# Tuning an antibody Fv against a Rokubacteria copper-binding protein

The target, a copper-binding protein from a Candidatus Rokubacteria bacterium: MISLARLSGQAPDGPVTMKTSPTDVGIAGFAFGPTKLTIAPGQYVTWTNADDSPHQITLAQSQERSAVLLKGQSHTQAFATAGVYEYTCGLHPNMKGSVEVK

The starting Fv: VH: QVQLVESGGGVVQPGRSLRLSCAASGFTSRVYYMHWVRQAPGKGLEWVAVILFDSSQKSYIESVKGRFTISRDNSKNTLYLQMNSLRVEDTAVYYCALEDLLAGTGIENWGQGTLVTVSS VL: DVVMTQSPLSLAVTLGQPASISCRSTQSSPKTNINNYLNWFQQRPGQSPRRLIYKASNRASGVPDRFSGSESGTDFTLKISRVEAEDVGLYYCMQDLQPPYTFGQGTKVEIK

The two are predicted to dock like this:
């Protein structure tokens, strides 16, 4: 809900930033921005792919993976429990990030 | 319709090399894995290796690491398995398989297989 | 490595009767949801494998509705409600959660 409304509402001329909420993570240049994100329990994180290359969010501990994200596509996920959730791009495992829930 | 056709199998002595090929056609996904899966005579299926569509990621079972190399040629839509230092236990029918990552449902298509026999 | 164990390894069934094949993951991580990465394949005599079931319970396109998959924890079941002559062959479960991907040993289904 939050990520969809923020993305749909941003269409200015000139350079476009993908960050419209503190719980958004951009995927650009084979990297996550920010690489470390802190949220409260129950908040949603939205990853949006700005690369031409496909990417996929894969949680390190559970090995669960998102659908493959083509350019402009997003994945949204809630984190109910406090903790540190490390993840990678499942297609490019050297791409790493983390979500800290506290 | 998807077609996968393996070739390059044969009878060789231990320690020798073979290169398998898999010609792929008829699929529309641009994001996929290609796999090699083998089946020893009278035995079960064993996954061997996988390569991402852009060759940026590869993975192998432990028993073939350092001996087998998976690769592909995008211009020919062809998957390869270079098998060096072959052992008797590598004797198997080798299948090429396709996993459409946009569909997200695992391996969907299989070739007919090519037989590799490693014997003295 | 995730080990997949099938039972029975051989099954003789009368035409028109049901058949049931079990597959068990012996040591997946407790944090791993293997259900979404459990597949079933059929291999008829002399043929290549073909996909029957993906994500534990979804039939692949073109697979007859007499085939069904189910799960309970790390136990998975393939059922054939009424075995037909064309169902003779080998059946494999497979996990594709992460490499190395692994198959069960296979179950041979025969008509008695």
């Amino acid at each position: 809900m939050i990520s969809l409304a923020r993305l749909s509402g941003q269409a200015p001329d000139g350079p476009v930033t993908m960050k419209t909420s503190p719980t958004d993570v951009g995927i650009a240049g084979f990297a996550f921005g920010p690489t470390k994100l802190t949220i409260a329990p129950g908040q949603y994180v939205t990853w949006t792919n700005a690369d031409d290359s496909p990417h996929q969010i894969t949680l390190a501990q559970s090995q669960e993976r998102s659908a493959v994200l083509l350019k402009g596509q997003s994945h949204t996920q809630a984190f109910a429990t406090a903790g540190v959730y490390e993840y990678t791009c499942g297609l490019h495992p050297n791409m790493k990030g983390s979500v800290e829930v506290k | 319709q998807v077609q996968l056709v393996e070739s390059g199998g044969g009878v060789v002595q231990p320690g020798r090399s073979l290169r398998l090929s898999c010609a792929a056609s008829g699929f529309t996904s641009r994001v996929y894995y290609m796999h090699w899966v083998r089946q020893a005579p009278g035995k079960g299926l064993e996954w061997v290796a996988v390569i991402l569509f852009d060759s940026s990621q590869k993975s192998y079972i432990e028993s073939v690491k350092g001996r087998f190399t998976i690769s592909r040629d995008n211009s020919k839509n062809t998957l390869y398995l270079q098998m060096n230092s072959l052992r008797v236990e590598d004797t198997a029918v080798y299948y090429c398989a396709l996993e459409d990552l946009l569909a997200g449902t695992g391996i969907e298509n299989w070739g007919q297989g090519t037989l590799v026999t490693v014997s003295s | 490595d995730v080990v997949m164990t099938q039972s029975p390894l051989s099954l003789a069934v009368t035409l028109g009767q049901p058949a049931s094949i079990s597959c068990r993951s012996t040591q997946s991580s407790p944090k791993t949801n293997i259900n979404n990465y459990l597949n079933w394949f059929q291999q008829r005599p002399g043929q290549s494998p073909r996909r029957l079931i993906y994500k534990a319970s979804n039939r692949a396109s073109g697979v007859p509705d007499r085939f069904s998959g189910s799960e309970s924890g790390t136990d998975f079941t393939l059922k054939i409600s009424r075995v037909e002559a064309e169902d003779v062959g080998l059946y494999y479960c497979m996990q594709d959660l992460q490499p190395p991907y692994t198959f069960g040993q296979g179950t041979k289904v025969e008509i008695k």

The site has two sides. The heavy chain rests on the target's Pro54, Val68, Leu91 and Pro93, a nonpolar set of loop residues, while the light chain meets the target's polar Gln63, Glu64 and Arg65. Numbering is sequential along each chain, and antibody residues are marked heavy or light. All structures and binding outcomes here are computer predictions, not measurements.

## The heavy chain around target Pro54

Trial 1 changes heavy phenylalanine 53 to leucine and heavy aspartate 54 to glycine, both in CDR-H2. The ring rests on target Pro54, and the aspartate grazes target His92. Given these mutations, the model expects weaker binding than at the start. It finds no reliable pose, so lost ring packing and a floppier loop both remain possible causes.

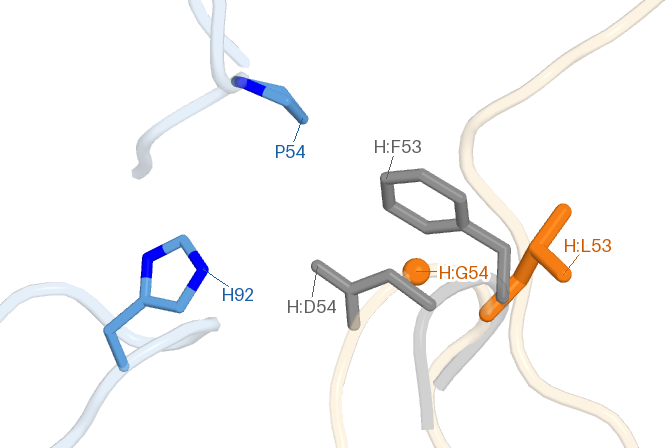
Heavy phenylalanine 53 to leucine and aspartate 54 to glycine on the earlier pose, with old side chains gray, new ones orange, and target Pro54 and His92 blue. Only one of the repeated predictions is pictured each time, with dashes for its possible hydrogen bonds; a bond that most other predictions lack is treated as absent in the text.

Trial 2 pairs heavy phenylalanine 53 to leucine with light asparagine 36 to alanine, at a CDR-L1 position that brushes target Glu64. This pair seems to hurt predicted binding. The placement is again uncertain. Aromatic rings stack well on proline, which makes the shared leucine a suspect, though it is not isolated.

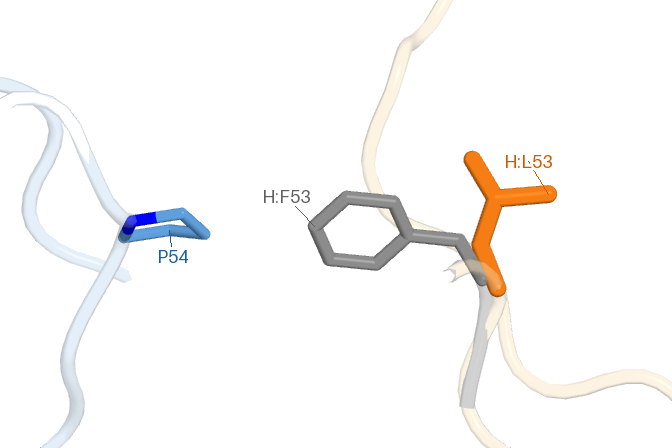
Heavy phenylalanine 53 to leucine, overlaid on the earlier pose beside target Pro54.

Trial 3 changes heavy arginine 30 to tyrosine and heavy leucine 52 to glycine. The arginine, in CDR-H1, just reaches target Leu70, while the leucine lies against target Leu91. The predicted consequence is weakened binding, with no dependable pose. Glycine presumably gives up hydrophobic contact, but either mutation could be responsible.

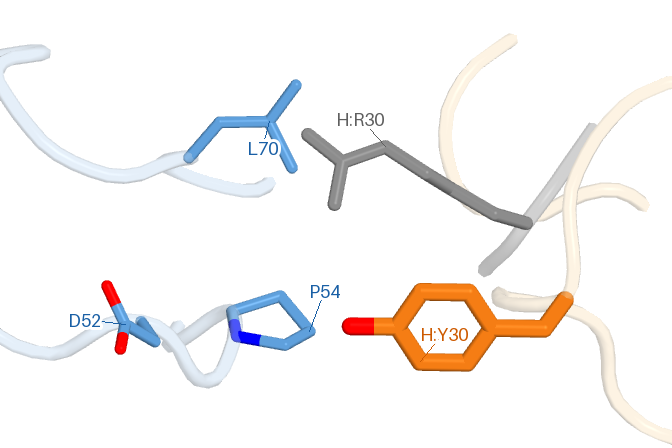
Heavy arginine 30 to tyrosine, with target Asp52, Pro54 and Leu70.

## The light chain and the polar stretch

Trial 4 changes light lysine 31 to asparagine and light threonine 32 to serine in CDR-L1. Both old residues skim target Ser62, and the lysine also skims target Gln61. The predicted affinity exceeds that of the start, making this the best design so far. Light Ser32 now sits against target Ser62, which light Asn31 only brushes. Smaller polar side chains may let the loop settle closer, although the credit belongs to the pair.

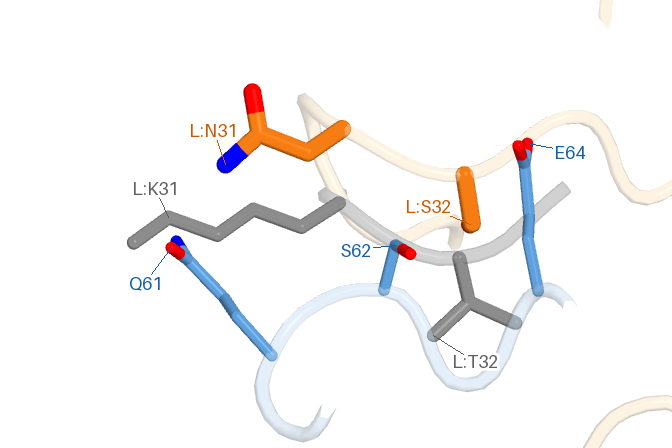
Light lysine 31 to asparagine and threonine 32 to serine, with target Gln61, Ser62 and Glu64.

Trial 5 changes heavy aspartate 54 to glutamate and light asparagine 31 to leucine. The old residues make glancing contact with target His92 and Ser62, respectively. In the model, this binder falls far short of the best design so far and cannot be placed reliably. A longer acid may fit poorly, or leucine may be unsuited to a polar neighborhood.

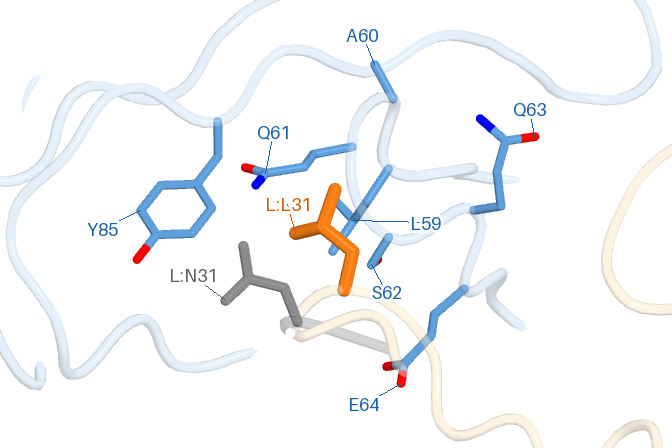
Light asparagine 31 to leucine on the earlier pose, with target Leu59 through Glu64 and Tyr85.

Trial 6 changes light asparagine 33 to glutamine. The asparagine has a backbone hydrogen bond with target Glu64. Given this mutation, the model expects diminished binding. Glutamine still leans on that residue, but the bond is gone, suggesting that one extra methylene disturbs the local geometry.

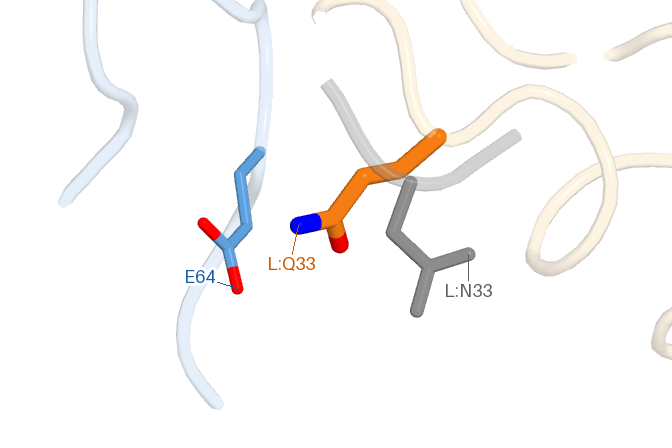
Light asparagine 33 to glutamine, beside target Glu64.

Trial 7 changes light leucine 97 to proline in CDR-L3. The leucine lies on target Gln63 and has a backbone hydrogen bond with target Arg65. The mutation seems to hurt predicted binding badly, and no trustworthy pose emerges. Proline restricts the backbone and lacks an amide hydrogen, either of which could upset that bond.

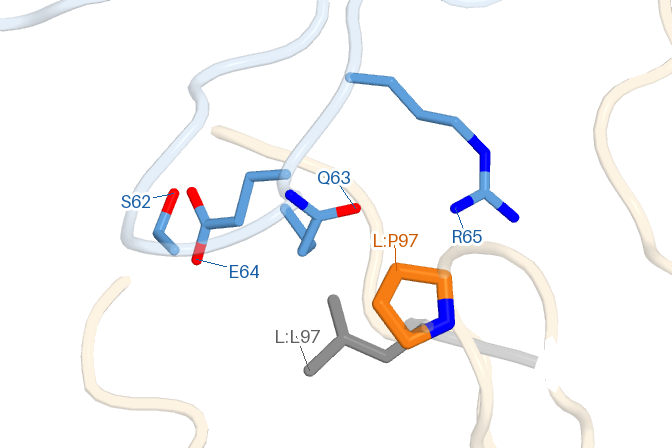
Light leucine 97 to proline on the earlier pose, with target Ser62 through Arg65.

## The loops surrounding target Leu91

Trial 8 changes heavy serine 56 to glutamine in CDR-H2, where the serine lightly touches target Leu91 and His92. The computed consequence is greatly weakened binding. With the pose unresolved, one guess is that this spot only has room for a small side chain.

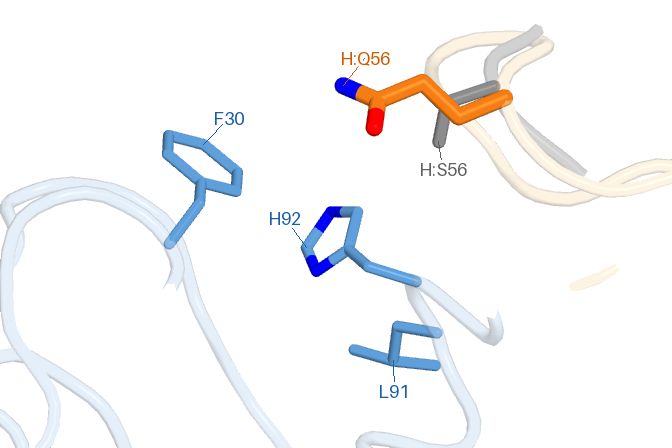
Heavy serine 56 to glutamine on the earlier pose, with target Phe30, Leu91 and His92.

Trial 9 combines heavy phenylalanine 53 to leucine, over target Pro54, with light asparagine 31 to glutamine, at the edge of target Ser62. The predicted affinity trails that of the best design so far by a wide margin, and the placement is unreliable. All three variants with this leucine lose ground, which hints that the ring matters, but each carries a second mutation.

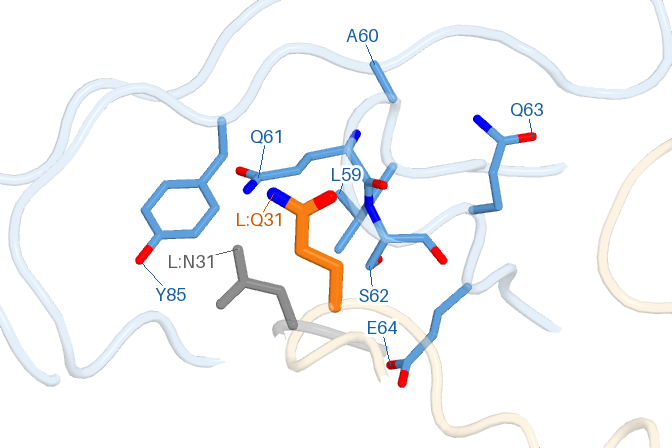
Light asparagine 31 to glutamine on the earlier pose, with target Leu59 through Glu64 and Tyr85.

Trial 10 changes heavy glutamine 57 to glycine, at a CDR-H2 position resting on target Pro93. This binder is predicted to perform far below the best design so far, with no settled pose. Removing the side chain probably sacrifices that packing and may also loosen the loop.

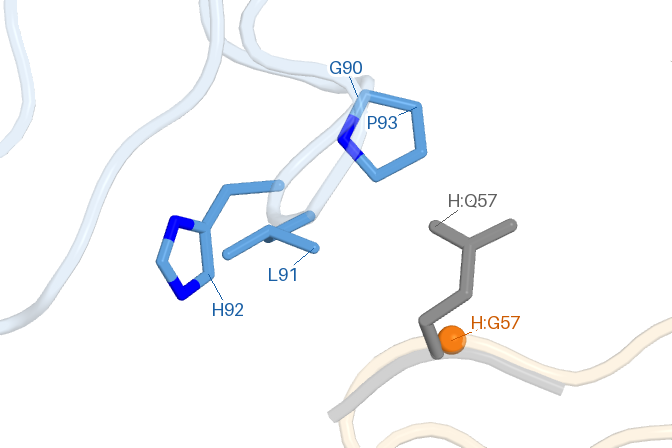
Heavy glutamine 57 to glycine on the earlier pose, with target Gly90 through Pro93.

Trial 11 changes heavy leucine 101 to tyrosine in CDR-H3. The leucine grazes target Val68 and Leu91. Given this mutation, the model expects much poorer binding and offers no firm placement. A bulky ring with a polar tip may not fit beside these aliphatic residues.

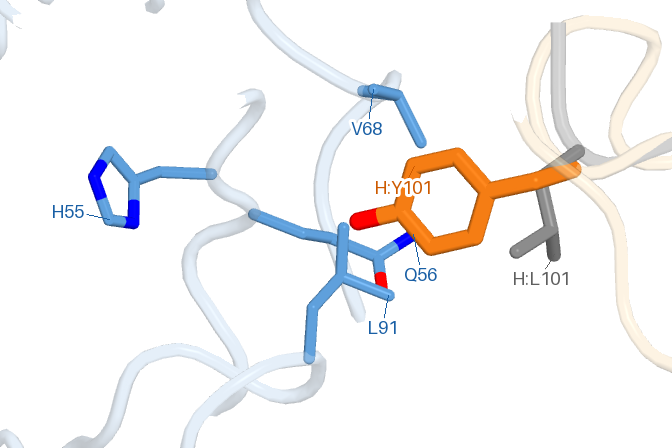
Heavy leucine 101 to tyrosine on the earlier pose, with target His55, Gln56, Val68 and Leu91.

Trial 12 changes heavy valine 31 to leucine in CDR-H1, where valine sits against target Pro54. This seems to hurt modelled binding and leaves the pose in doubt. Both residues are hydrophobic, so the likelier issue is shape: valine is shorter and branches closer to the backbone.

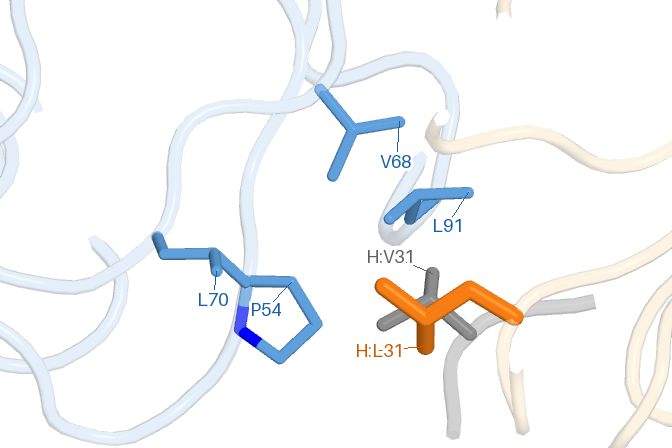
Heavy valine 31 to leucine, with target Pro54, Val68, Leu70 and Leu91.

## Around target Arg65 and Pro93

Trial 13 changes light aspartate 96 to glutamate in CDR-L3. The aspartate has a backbone hydrogen bond with target Arg65. The predicted consequence is roughly preserved binding, and the mutation is not kept. Glutamate retains both the bond and the charge, so side-chain length appears to matter little here.

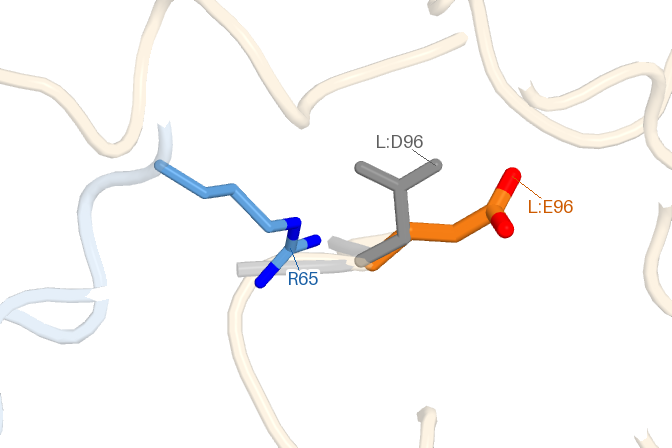
Light aspartate 96 to glutamate, beside target Arg65.

Trial 14 changes heavy glutamine 57 to tyrosine, at the position lying on target Pro93. The predicted affinity far exceeds that of the best design so far, and the mutation is carried forward. Tyrosine spans target His92, Pro93 and Asn94, plausibly because a broad, rigid ring covers this loop better than a flexible amide side chain.

The surroundings shift too. Heavy Tyr33 gains a hydrogen bond to the target's Leu91 backbone, heavy Asp54 gains one to target Ser53, and heavy Leu52 settles against target His92. Meanwhile, heavy Leu102 leaves target Leu70, and light Tyr37 and Asp96 lose backbone-mediated hydrogen bonds with target Arg65. The gains apparently outweigh these losses.

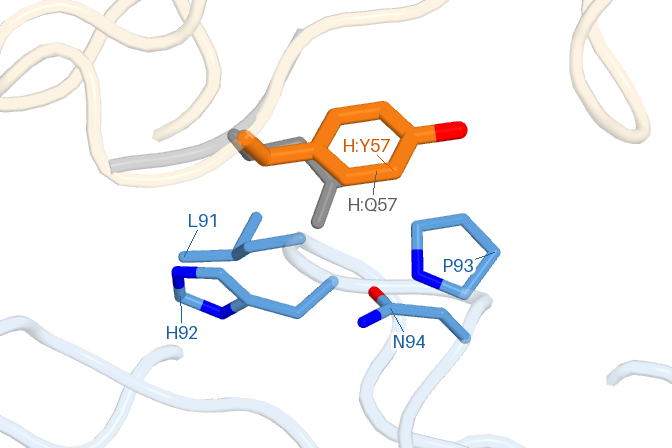
Heavy glutamine 57 to tyrosine, with the old binder overlaid on the new pose beside target Leu91 through Asn94.

Trial 15 changes light isoleucine 34 to serine, at a CDR-L1 position with no consistent target contact. This binder is predicted to outperform the best design so far and replaces it. Serine makes no lasting contact either, while light Asn31 loses packing on target Gln61 and light Tyr37 loses a remaining hydrogen bond to target Arg65. The contacts do not explain the gain.

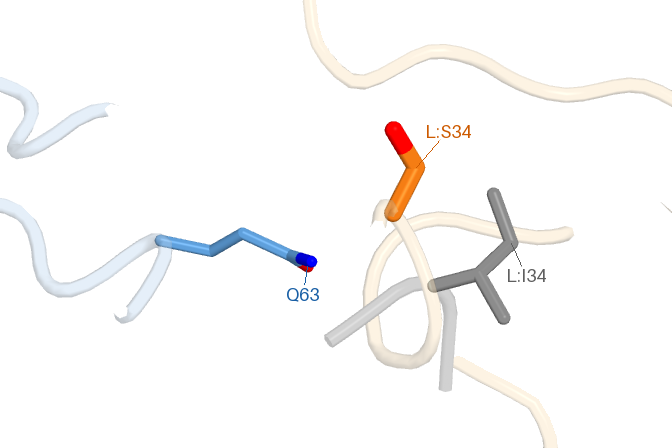
Light isoleucine 34 to serine, with target Gln63.

## CDR-H2 at target Ser53 and His92

Trial 16 changes heavy tyrosine 57 to serine. The ring covers target His92, Pro93 and Asn94. Given this mutation, the model expects reduced binding. Serine keeps contact with target His92 and hydrogen-bonds to the target's Leu91 backbone, and light Tyr37 regains its bond to target Arg65. However, heavy Leu52 comes off target His92, and the added bonds apparently cannot replace the broader packing.

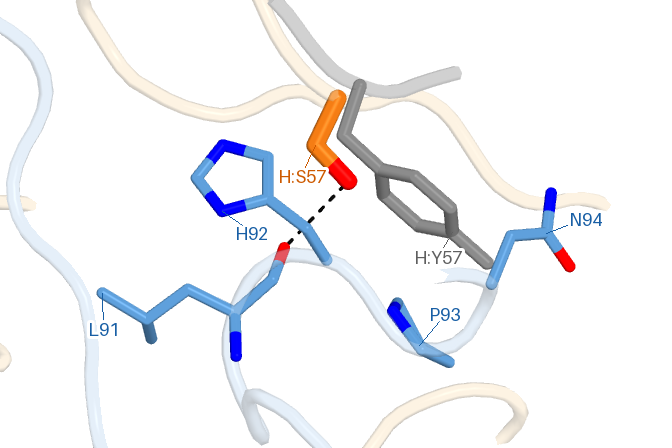
Heavy tyrosine 57 to serine, with target Leu91 through Asn94.

Trial 17 changes heavy aspartate 54 to serine and light serine 34 to arginine. The aspartate hydrogen-bonds to target Ser53, while light Ser34 has no regular partner on the target. The pair seems to hurt predicted binding severely, leaving no credible pose. Losing the carboxylate acceptor could explain this, as could adding a large positive residue to CDR-L1.

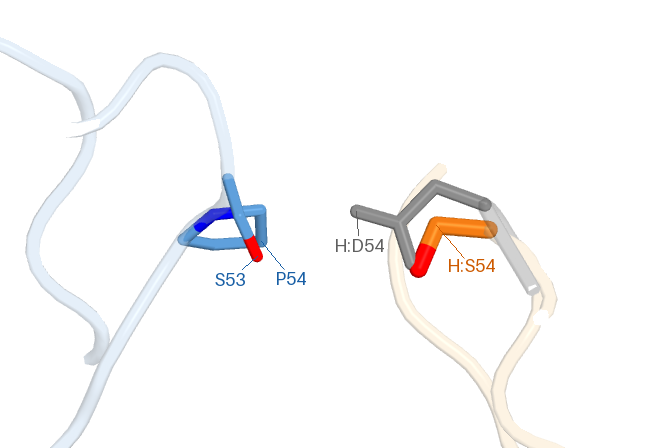
Heavy aspartate 54 to serine, with target Ser53 and Pro54.

Trial 18 changes heavy leucine 52 to threonine, where the leucine presses against target His92. The predicted consequence is much weaker binding. Threonine only skims target Leu91 and His92, and heavy Ser56 loses its hydrogen bond to target Ser53, although light Gln98 gains one to target Thr88. The shorter, more polar side chain probably underfills the space and unsettles its neighbors.

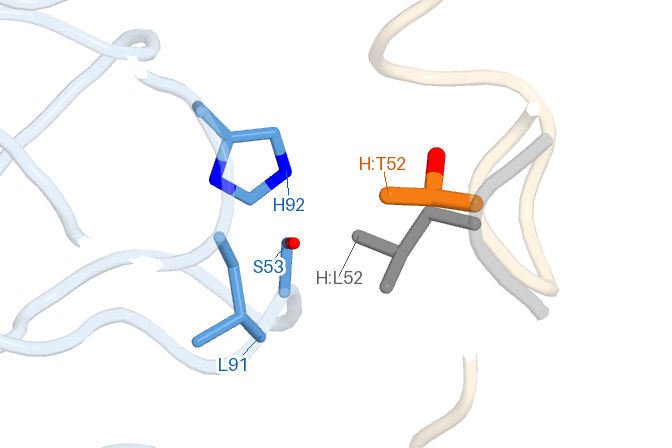
Heavy leucine 52 to threonine, with target Ser53, Leu91 and His92.

## The whole interface

The best design overall comes from trial 15. It carries heavy glutamine 57 to tyrosine plus light lysine 31 to asparagine, threonine 32 to serine and isoleucine 34 to serine. Its predicted binding is far better than the start's, and its interface is modelled with confidence.

Its sequence: VH: QVQLVESGGGVVQPGRSLRLSCAASGFTSRVYYMHWVRQAPGKGLEWVAVILFDSSYKSYIESVKGRFTISRDNSKNTLYLQMNSLRVEDTAVYYCALEDLLAGTGIENWGQGTLVTVSS VL: DVVMTQSPLSLAVTLGQPASISCRSTQSSPNSNSNNYLNWFQQRPGQSPRRLIYKASNRASGVPDRFSGSESGTDFTLKISRVEAEDVGLYYCMQDLQPPYTFGQGTKVEIK

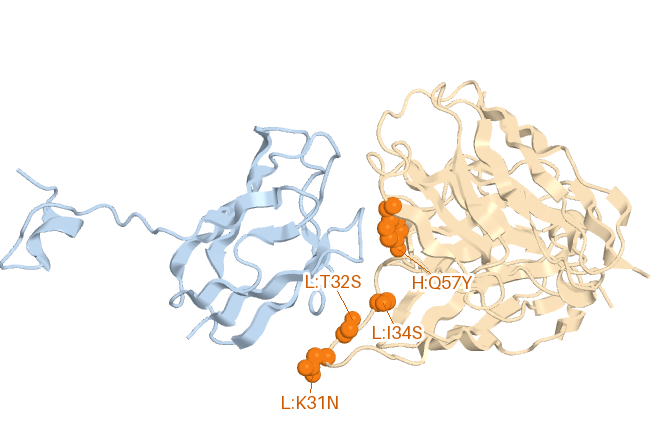
The final complex, with the target pale blue, the binder pale orange and side chains that differ from the start as orange spheres.

The predictions favor a closely fitted CDR-H2. The clearest preferences are tyrosine at heavy 57, across target His92 to Asn94, leucine at heavy 52 against target His92, and a small serine at heavy 56, which touches target Phe30 and hydrogen-bonds to target Ser53 and His92. Heavy Phe53 on target Pro54 and heavy Asp54 at target Ser53 also look worth keeping, though that evidence comes from paired mutations.

Nearby, the model favors modest aliphatic residues, with heavy Val31 on target Pro54 and heavy Leu101 on target Leu91. Heavy Tyr33 and Leu102 add contacts but are untested. Along the polar stretch, it favors light Leu97 with its backbone bond to target Arg65, and short polar residues at light 31 to 34, while either acid serves at light 96.

The predictions argue against enlarging heavy 31, 56 or 101, shrinking heavy 52 or 57, lengthening light 33, or putting proline at light 97. Even where a residue hardly touches this target, there may be no room for a larger one.